Side-chain changes in a nanobody designed against YbeY

The target is the bacterial endoribonuclease YbeY: MSLSITKRTKKPLPRLSFESMKNKVLGKKYNLSLVFSGDTLMKRLNKKYRKKDYAPNVLSFPIDKEEGEIFISTSVAERESKKFAMSYKSFIGYLFIHGMLHLKGHRHGSKMNRMERELLKSFRLS

The starting nanobody, numbered sequentially along its chain, is: DVQLQESGGGLVQAGGSLRLSCAASGSFFIFKVKGWWRQAPGKEREFVARITIAGRTSLADSVKGRFTISIDSAENTLALQMNRLKPEDTAVYYCFARLRTEYWGQGTQVTVSS

In silico complex, binder last:
């Protein structure tokens, strides 16, 4: 299985085509682990790897050339989706796309923003 | 500053089992990759098994189906369960963990007699 999804929170996950999204962005041969977690774990990881003392909404970890892992905080995502006037489902989809683009080596900027918008449109997320 | 300490090595008959443990001075969960490598006499160090921060495991073909890697979060240890051991598994087994850099233990001898 090229996509593994692990839920470590009580909040329900949205019905998204995670595998289709992953295959579109990273390709079918890329091995991706997607973990939905709470704020405590996200804060610990962010402090250890990025030296920042807050719980981010998403973290991406390249493991190998064709292997990576994405962690998404459901609680941060729910709170922030309201700030961006997005549904919880669409915001989770955005965070997943954002994380995958980072795994491909893209950095924050106008090119990455355009790719995010195009992918959101293609999966009818807004 | 991360110190890794292996235990559980020893002498065992072919077909037997051993469980290796590795303790870290910090939490194993947060390491990006952690695992086991081994080195037989006169050979280069070779990969045995690893487990990632999300819990995805990978094992060398030579040990698939016989070895299992896991993290015991209660004991904060990385474990390697080795079943159906063969003389070819004889080696010094090294624990490793990767945060920003790689950390290695001192190694533990595993000897499998025929």
């Amino acid at each position: 299985m090229s996509l593994s999804i692990t839920k470590r929170t009580k909040k329900p996950l949205p019905r998204l085509s995670f595998e289709s999204m992953k295959n579109k962005v990273l390709g079918k041969k890329y091995n991706l682990s997607l973990v939905f977690s709470g704020d405590t774990l996200m804060k610990r990881l962010n402090k250890k790897y990025r030296k920042k003392d807050y719980a981010p909404n998403v973290l991406s970890f390249p493991i190998d050339k064709e292997e990576g892992e994405i962690f998404i905080s459901t609680s941060v995502a729910e709170r922030e989706s309201k700030k961006f006037a997005m549904s919880y489902k669409s915001f989770i989809g955005y965070l997943f796309i954002h994380g995958m683009l980072h795994l491909k080596g893209h950095r924050h900027g106008s090119k990455m923003n355009r790719m995010e918008r195009e992918l959101l449109k293609s999966f009818r997320l807004s | 500053d991360v110190q890794l300490q292996e235990s559980g090595g020893g002498l065992v008959q072919a077909g037997g089992s051993l469980r290796l443990s590795c303790a870290a001075s910090g939490s194993f969960f947060i390491f990006k990759v952690k695992g086991w490598w081994r080195q037989a006499p006169g050979k280069e160090r070779e990969f045995v098994a690893r487990i990632t921060i999300a819990g995805r495991t990978s094992l060398a073909d030579s040990v698939k189906g016989r070895f299992t890697i896991s993290i015991d979060s209660a004991e904060n240890t990385l474990a390697l369960q080795m079943n159906r051991l063969k003389p070819e598994d004889t080696a010094v087994y090294y624990c490793f963990a990767r945060l920003r850099t790689e950390y290695w233990g001192q190694g533990t001898q595993v000897t499998v007699s025929s």

All structures here are computed, and each effect on binding is a prediction drawn from them, not a measurement.

1. The first variant carries Arg100Ile in CDR3, where the arginine lies near the target's similarly charged Lys51. Predicted affinity falls relative to the starting design, which remains the reference. The variant cannot be placed on the target with confidence, so its contacts do not explain why removing an apparent repulsion fails to help.

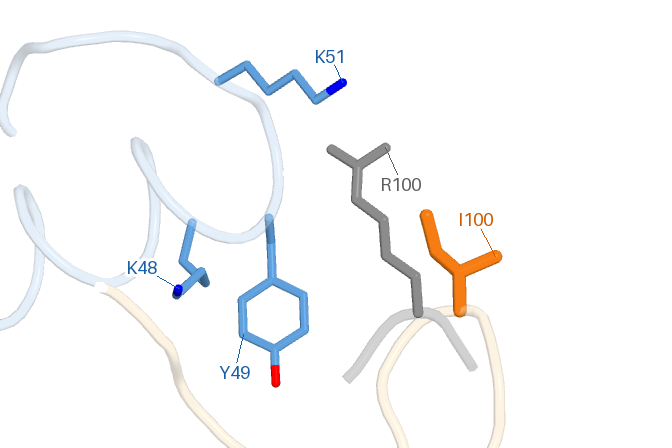
Arg100Ile overlaid on the reference pose near target Lys48, Tyr49 and Lys51, with the old side chain gray, the new one orange and target residues blue. Throughout, dashed lines are the polar contacts of just the one model drawn; some don't hold up in repeat predictions, and the text doesn't count them.

2. Phe31Trp in CDR1 is paired with Arg56Leu in CDR2. Phe31 only grazes target Tyr49, whereas Arg56 lies against target Asn31, hydrogen-bonds to the target's Ser33 and Leu32 backbone, and forms a salt bridge with its Glu67. The pair lowers predicted affinity and leaves the pose uncertain. Leucine cannot make the arginine's polar bonds, a plausible cause, though the tryptophan may contribute.

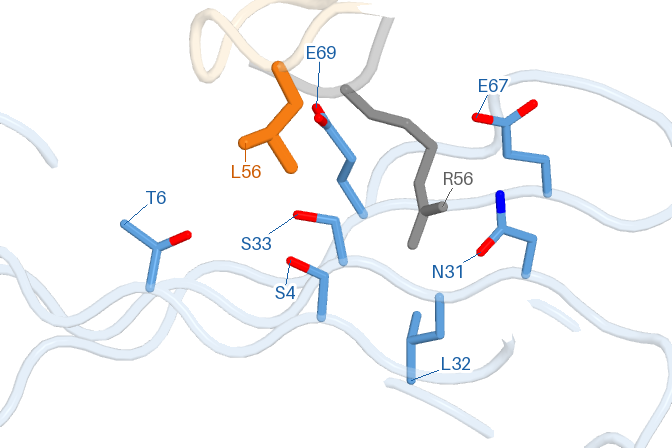
Arg56Leu beside target Asn31, Leu32, Ser33 and Glu67.

3. Ile53Leu alters a CDR2 residue that rests on a hydrophobic patch formed by the target's helical Leu45 and strand residues Phe61 and Phe71. Predicted affinity rises sharply, and this variant becomes the reference. Leucine touches the same three residues, but branching farther from the backbone may let it fit them better. Nearby, binder Lys32 gains contact with target Phe61 and the binder's Ala54 backbone bonds to target Arg8, which binder Phe29 no longer touches.

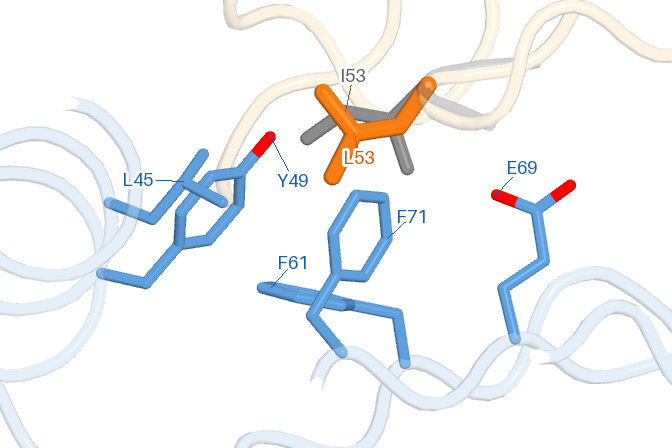
Ile53Leu among target Leu45, Phe61 and Phe71.

4. Two CDR1 swaps follow, Ser27Ala and Ile30Val. Ser27 brushes target Arg44, while Ile30 lies against target Leu45 and Lys48 and bonds through its backbone to Tyr49. The result is a large fall in predicted affinity, with no reliable pose. Both swaps trim side chains facing the target helix, but their effects cannot be separated.

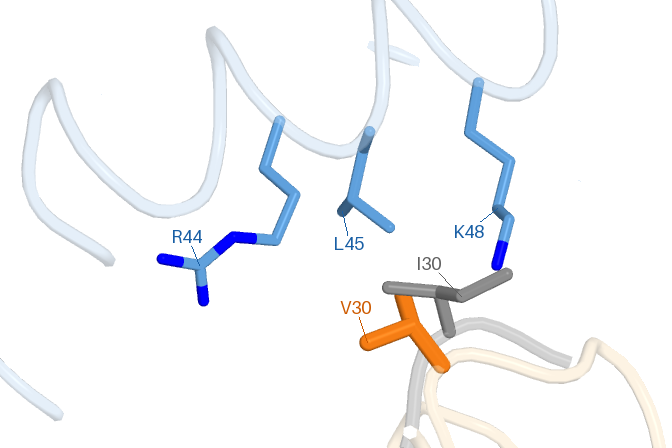
Ile30Val beside target Arg44, Leu45 and Lys48.

5. Arg98His replaces a CDR3 side chain that hydrogen-bonds to the backbone of target Ile63. Predicted affinity is essentially unchanged, and the reference stands. Histidine loses the bond and only skims target Tyr49, suggesting that this bond contributes little.

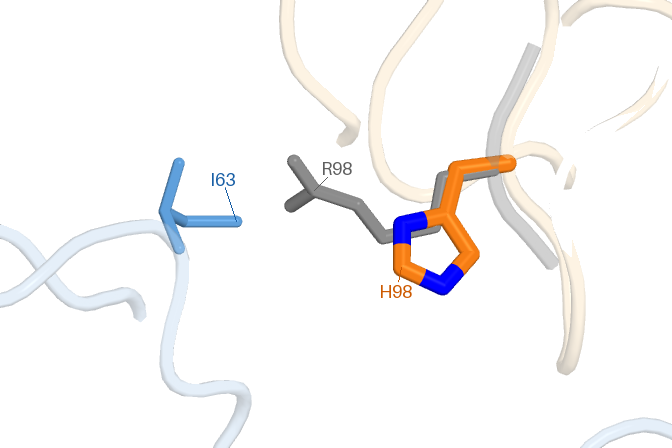
Arg98His near target Ile63.

6. Ile30Leu, at the binder's contact with target Leu45, Lys48 and Tyr49, comes with Thr57Ile, at a CDR2 position without a lasting target contact. Predicted affinity rises, and both swaps enter the reference. Leu30 keeps the same partners and Ile57 stays clear of the target, while binder Ala54 gains target Phe71 and binder Val33 loses target Ile63. Leucine may sit better against the helix, but an indirect effect of Ile57 is also possible.

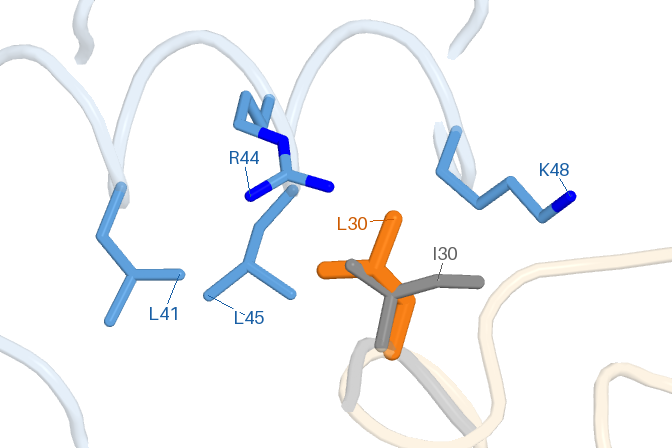
Ile30Leu alongside target Leu41, Arg44, Leu45 and Lys48.

7. Leu53Asn puts an amide where leucine meets target Leu45, Phe61 and Phe71 and bonds through its backbone to Glu69. Predicted affinity falls steeply, and no dependable pose emerges. Asparagine is similar in size, so the likely problem is polarity: these hydrophobic side chains offer its amide no hydrogen-bond partner.

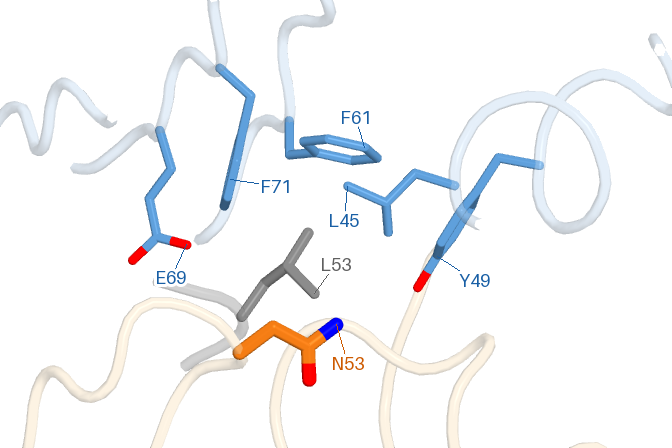
Leu53Asn overlaid on the reference pose among target Leu45, Phe61 and Phe71.

8. In CDR3, Leu99Asp changes a residue lying against target Lys48 and Tyr49. This swap raises predicted affinity and is carried forward. Aspartate retains both contacts and adds a salt bridge to Lys48, while binder Arg98 gains one with target Asp64. Complementing the lysine's charge probably serves better than nonpolar contact alone.

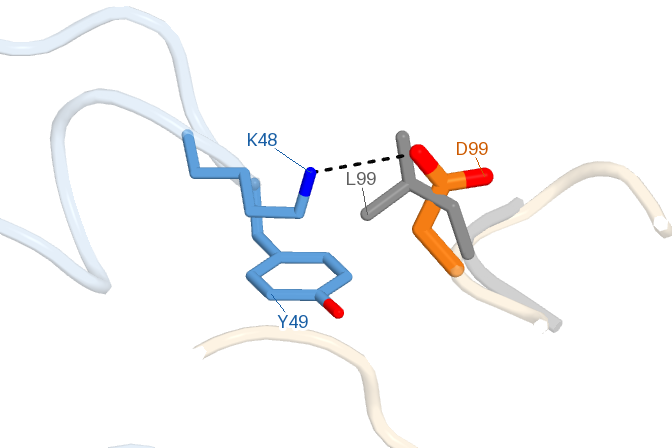
Leu99Asp beside target Lys48 and Tyr49.

9. Phe28Ile and Lys32Leu are combined in CDR1. Phe28 has no persistent target contact; Lys32 touches target Tyr49, Phe61 and Ile63, with hydrogen bonds from its backbone to Tyr49 and from its side chain to the Pro62 backbone. Predicted affinity rises, making this the new reference. Binder Leu32 keeps the Tyr49 bond and both aromatic contacts, but not Pro62 or Ile63, and binder Arg98 loses its salt bridge. An uncharged side chain may suit the aromatic surface, although Ile28, still away from the target, could share the credit.

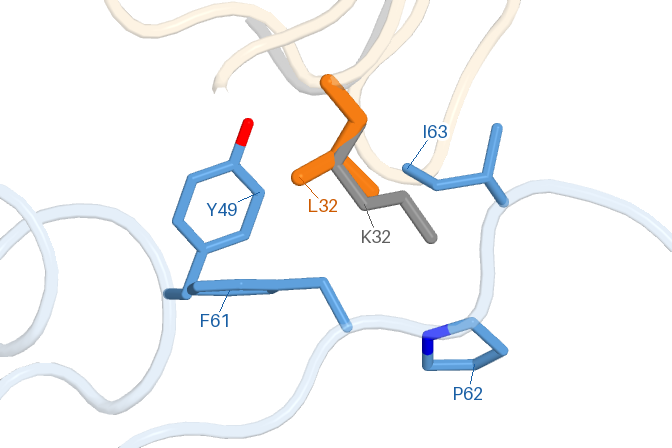
Lys32Leu near target Tyr49, Phe61, Pro62 and Ile63.

10. Leu32Gly removes the binder side chain touching target Tyr49 and Phe61, and Asp99Phe replaces the salt-bridge partner of target Lys48. Together they bring a large fall in predicted affinity. Gly32 retains only the backbone bond, while Phe99 touches Lys48 and Tyr49 without pairing charges. Either loss could be responsible, and new contacts from binder Phe31 and Thr52 apparently do not compensate.

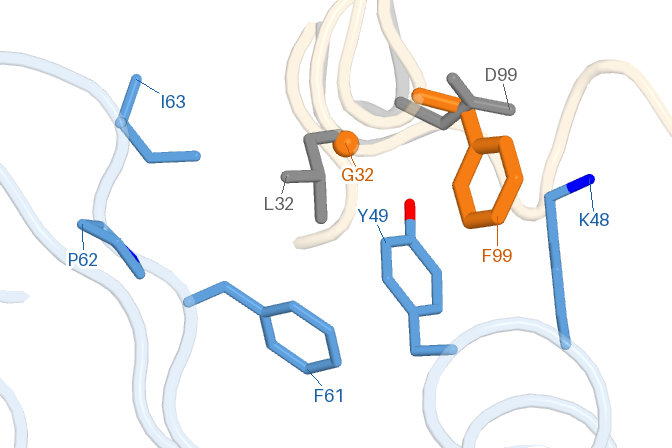
Leu32Gly and Asp99Phe with target Lys48, Tyr49 and Phe61.

11. Asp99Leu alone restores the original residue where aspartate pairs with target Lys48 and touches Tyr49. Predicted affinity falls. Leucine keeps only a nonpolar contact with Lys48, so swaps in both directions now point to the value of the salt bridge.

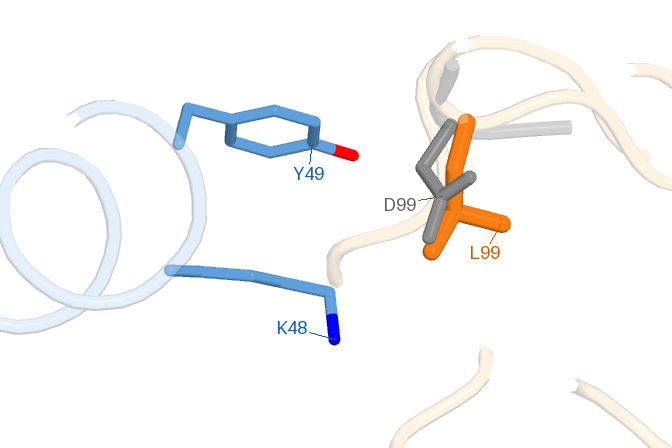
Asp99Leu beside target Lys48 and Tyr49.

12. Leu30Val and Leu32Asp change both CDR1 leucines, the first now touching target Arg44, Leu45 and Lys48, the second Tyr49 and Phe61. The variant has lower predicted affinity. Both backbone bonds to Tyr49 survive, but Val30 misses Arg44, and Asp32 leaves the aromatic rings for target Ile63. Reduced side-chain packing may explain the fall, despite added contacts from binder Phe31 and Val33.

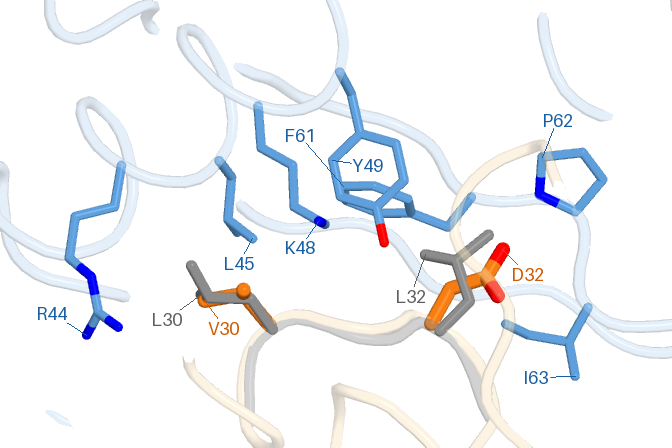
Leu30Val and Leu32Asp with target Arg44, Leu45, Lys48, Tyr49 and Phe61.

13. Leu53Asp, at the target's Leu45, Phe61 and Phe71 patch, accompanies Arg98Asp, at the hydrogen bond to the target's Ile63 backbone. Predicted affinity falls heavily, and the binder has no well-defined placement. Burying a carboxylate in the hydrophobic patch is the likelier cause, given the asparagine result, but the charge reversal in CDR3 may add to it.

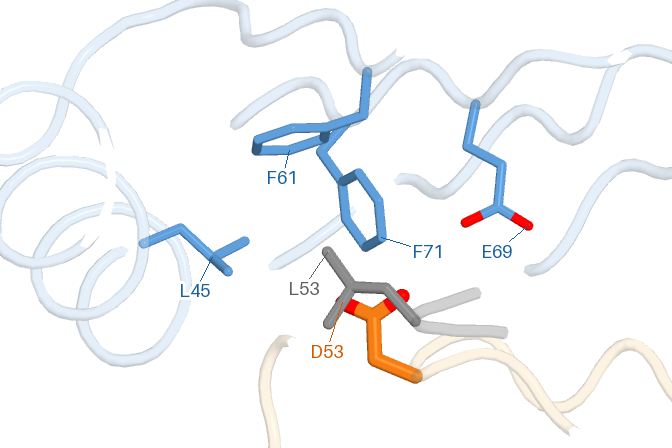
Leu53Asp overlaid on the reference pose among target Leu45, Phe61 and Phe71.

14. Leu30Ser shortens the side chain spanning target Arg44, Leu45 and Lys48, while Asp99Phe again replaces the acid facing Lys48. The fall in predicted affinity is large. Ser30 keeps only Lys48 and the backbone bond to Tyr49, Phe99 makes no salt bridge, and binder Ser27 loses a hydrogen bond to Arg44. The binder's hold on the helix probably suffers at several points.

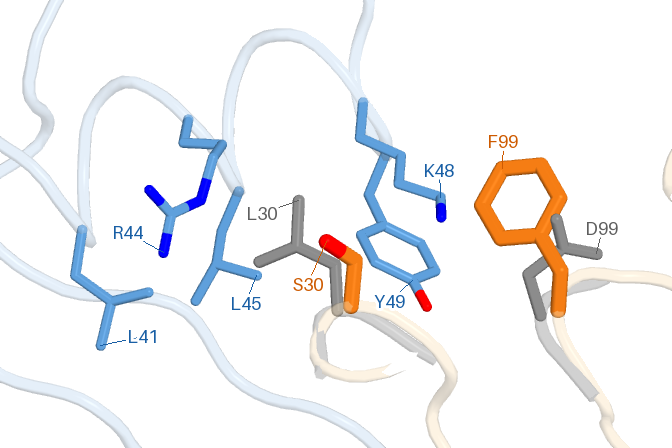
Leu30Ser and Asp99Phe along target Arg44, Leu45, Lys48 and Tyr49.

15. Leu30Ile and Asp99Leu return two positions facing the target's Arg44 to Tyr49 stretch to their starting residues. Predicted affinity falls markedly, further than with Asp99Leu alone. Ile30 keeps all of leucine's partners, but the bridge to target Lys48 disappears, as does one between binder Arg50 and target Asp64. The extra cost suggests that isoleucine's shape suits position 30 less well, at least alongside Leu99.

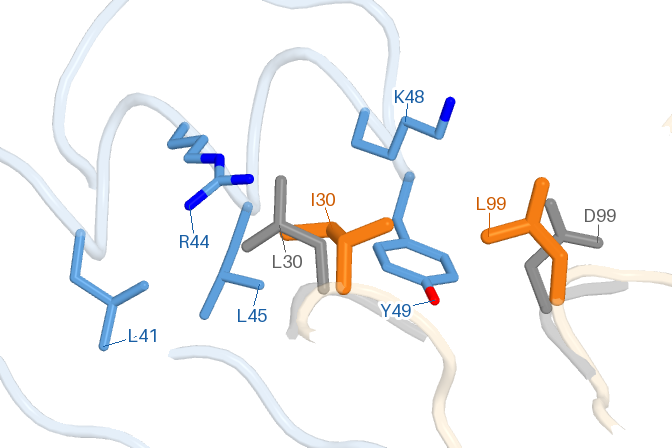
Leu30Ile and Asp99Leu along target Arg44, Leu45, Lys48 and Tyr49.

16. Leu30Glu introduces an acid against target Arg44, Leu45 and Lys48, and Leu32Phe enlarges the side chain against target Tyr49 and Phe61. Predicted affinity falls substantially. Glu30 forms a salt bridge with Arg44, but Phe32, though touching both rings, loses the backbone bond to Tyr49. Binder Ser27, Arg50 and Asp99 also lose their bonds to target Arg44, Asp64 and Lys48, respectively. One or both larger side chains may disturb the seating of the loops.

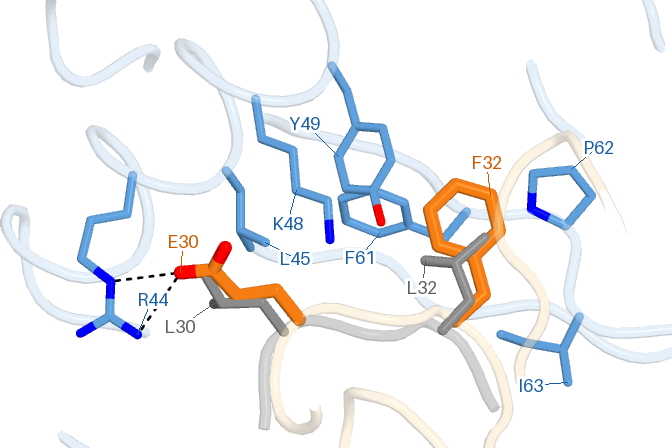
Leu30Glu and Leu32Phe with target Arg44, Leu45, Lys48, Tyr49 and Phe61.

17. Phe29Ile changes the CDR1 contact with target Leu41, and Ala54Leu enlarges a CDR2 residue that touches target Glu69 and bonds through its backbone to Arg8 and Glu69. A steep fall in predicted affinity follows. Ile29 loses steady contact, whereas Leu54 keeps its bonds and adds target Val35 and Phe71. Binder Leu30, Arg50 and Arg56 each lose an interaction, so the added bulk may displace the binder, or the missing phenyl ring may loosen it.

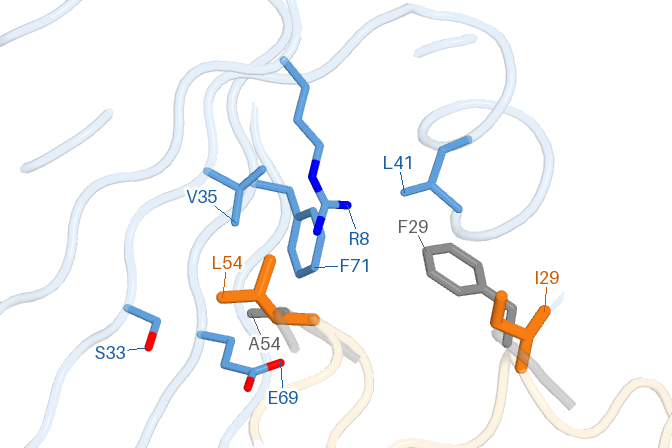
Ala54Leu and Phe29Ile with target Arg8, Val35, Leu41, Glu69 and Phe71.

18. Leu53Ile, at the patch of target Leu45, Phe61 and Phe71, is combined with Arg98Asp, opposite the target's Ile63 backbone. Predicted affinity falls, though less than with Leu53Asp and Arg98Asp. Ile53 misses Phe61, Asp98 has no stable target contact, and binder Arg50 loses its bridge to target Asp64. Either swap may contribute, but the comparison supports a hydrophobic residue over an acid at position 53.

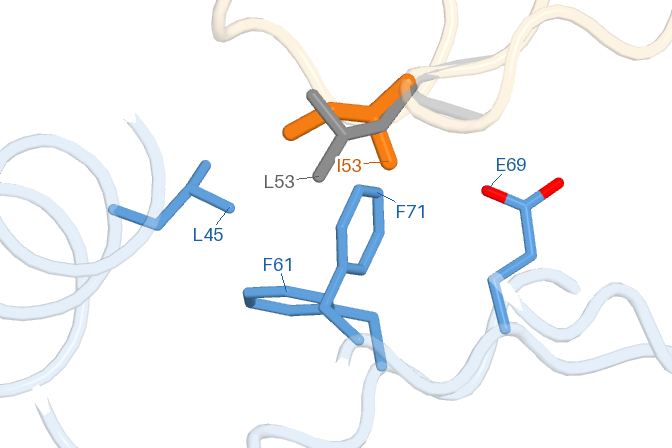
Leu53Ile among target Leu45, Phe61 and Phe71.

19. Leu30Asp is made alone, where leucine touches target Arg44, Leu45 and Lys48 and bonds through its backbone to Tyr49. Predicted affinity holds about level, and the reference is retained. Aspartate preserves these contacts and gains a salt bridge to Arg44, while binder Ser27 loses its bond to that arginine. The charge pair may offset the loss of hydrophobic surface.

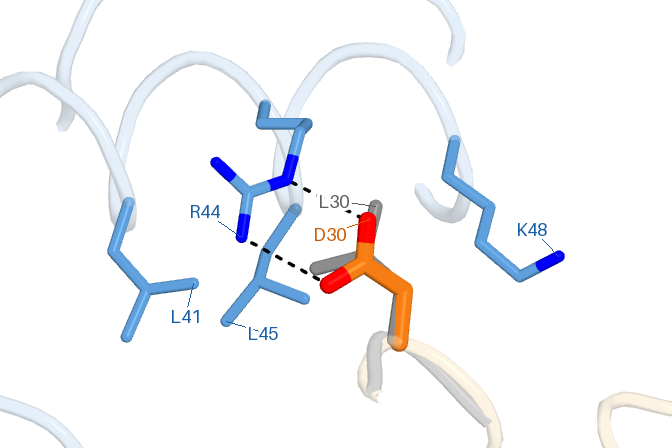
Leu30Asp alongside target Leu41, Arg44, Leu45 and Lys48.

The best design overall is variant 9, carrying Phe28Ile, Ile30Leu, Lys32Leu, Ile53Leu, Thr57Ile and Leu99Asp. Its interface is confidently modelled, and its predicted affinity is far above that of the start.

Its sequence is: DVQLQESGGGLVQAGGSLRLSCAASGSIFLFLVKGWWRQAPGKEREFVARITLAGRISLADSVKGRFTISIDSAENTLALQMNRLKPEDTAVYYCFARDRTEYWGQGTQVTVSS

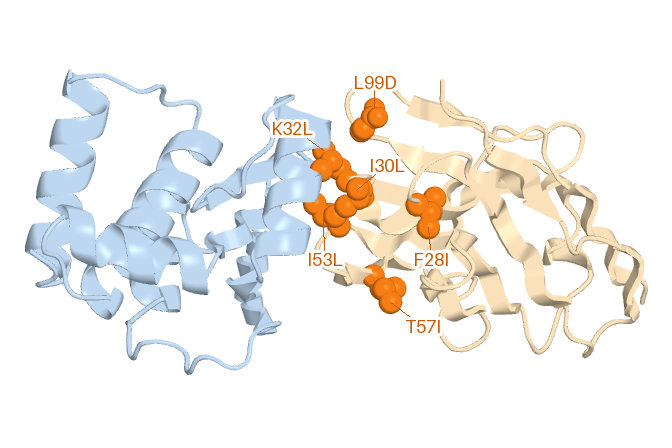
The final complex, with the target pale blue, the binder pale orange and side chains that differ from the start as orange spheres.

Against YbeY, the predictions most clearly favor leucine at binder position 53, on the patch of target Leu45, Phe61 and Phe71, and aspartate at binder position 99, opposite target Lys48. In CDR1, they favor leucine or aspartate at position 30, against the helix, and, less certainly, leucine at 32, against target Tyr49 and Phe61. Both positions also bond to Tyr49 through their backbones. Binder Arg50, Thr52, Ala54 and Arg56 engage the target's acidic Asp64, Glu67 and Glu69, and binder Phe29 touches target Leu41, though none is tested alone.

The predictions argue against polar residues at binder position 53, nonpolar replacements for Asp99, and isoleucine in place of Arg100. Very small side chains at 30 or 32 and extra bulk at 32 or 54 also look unfavorable, but that evidence comes only from paired swaps.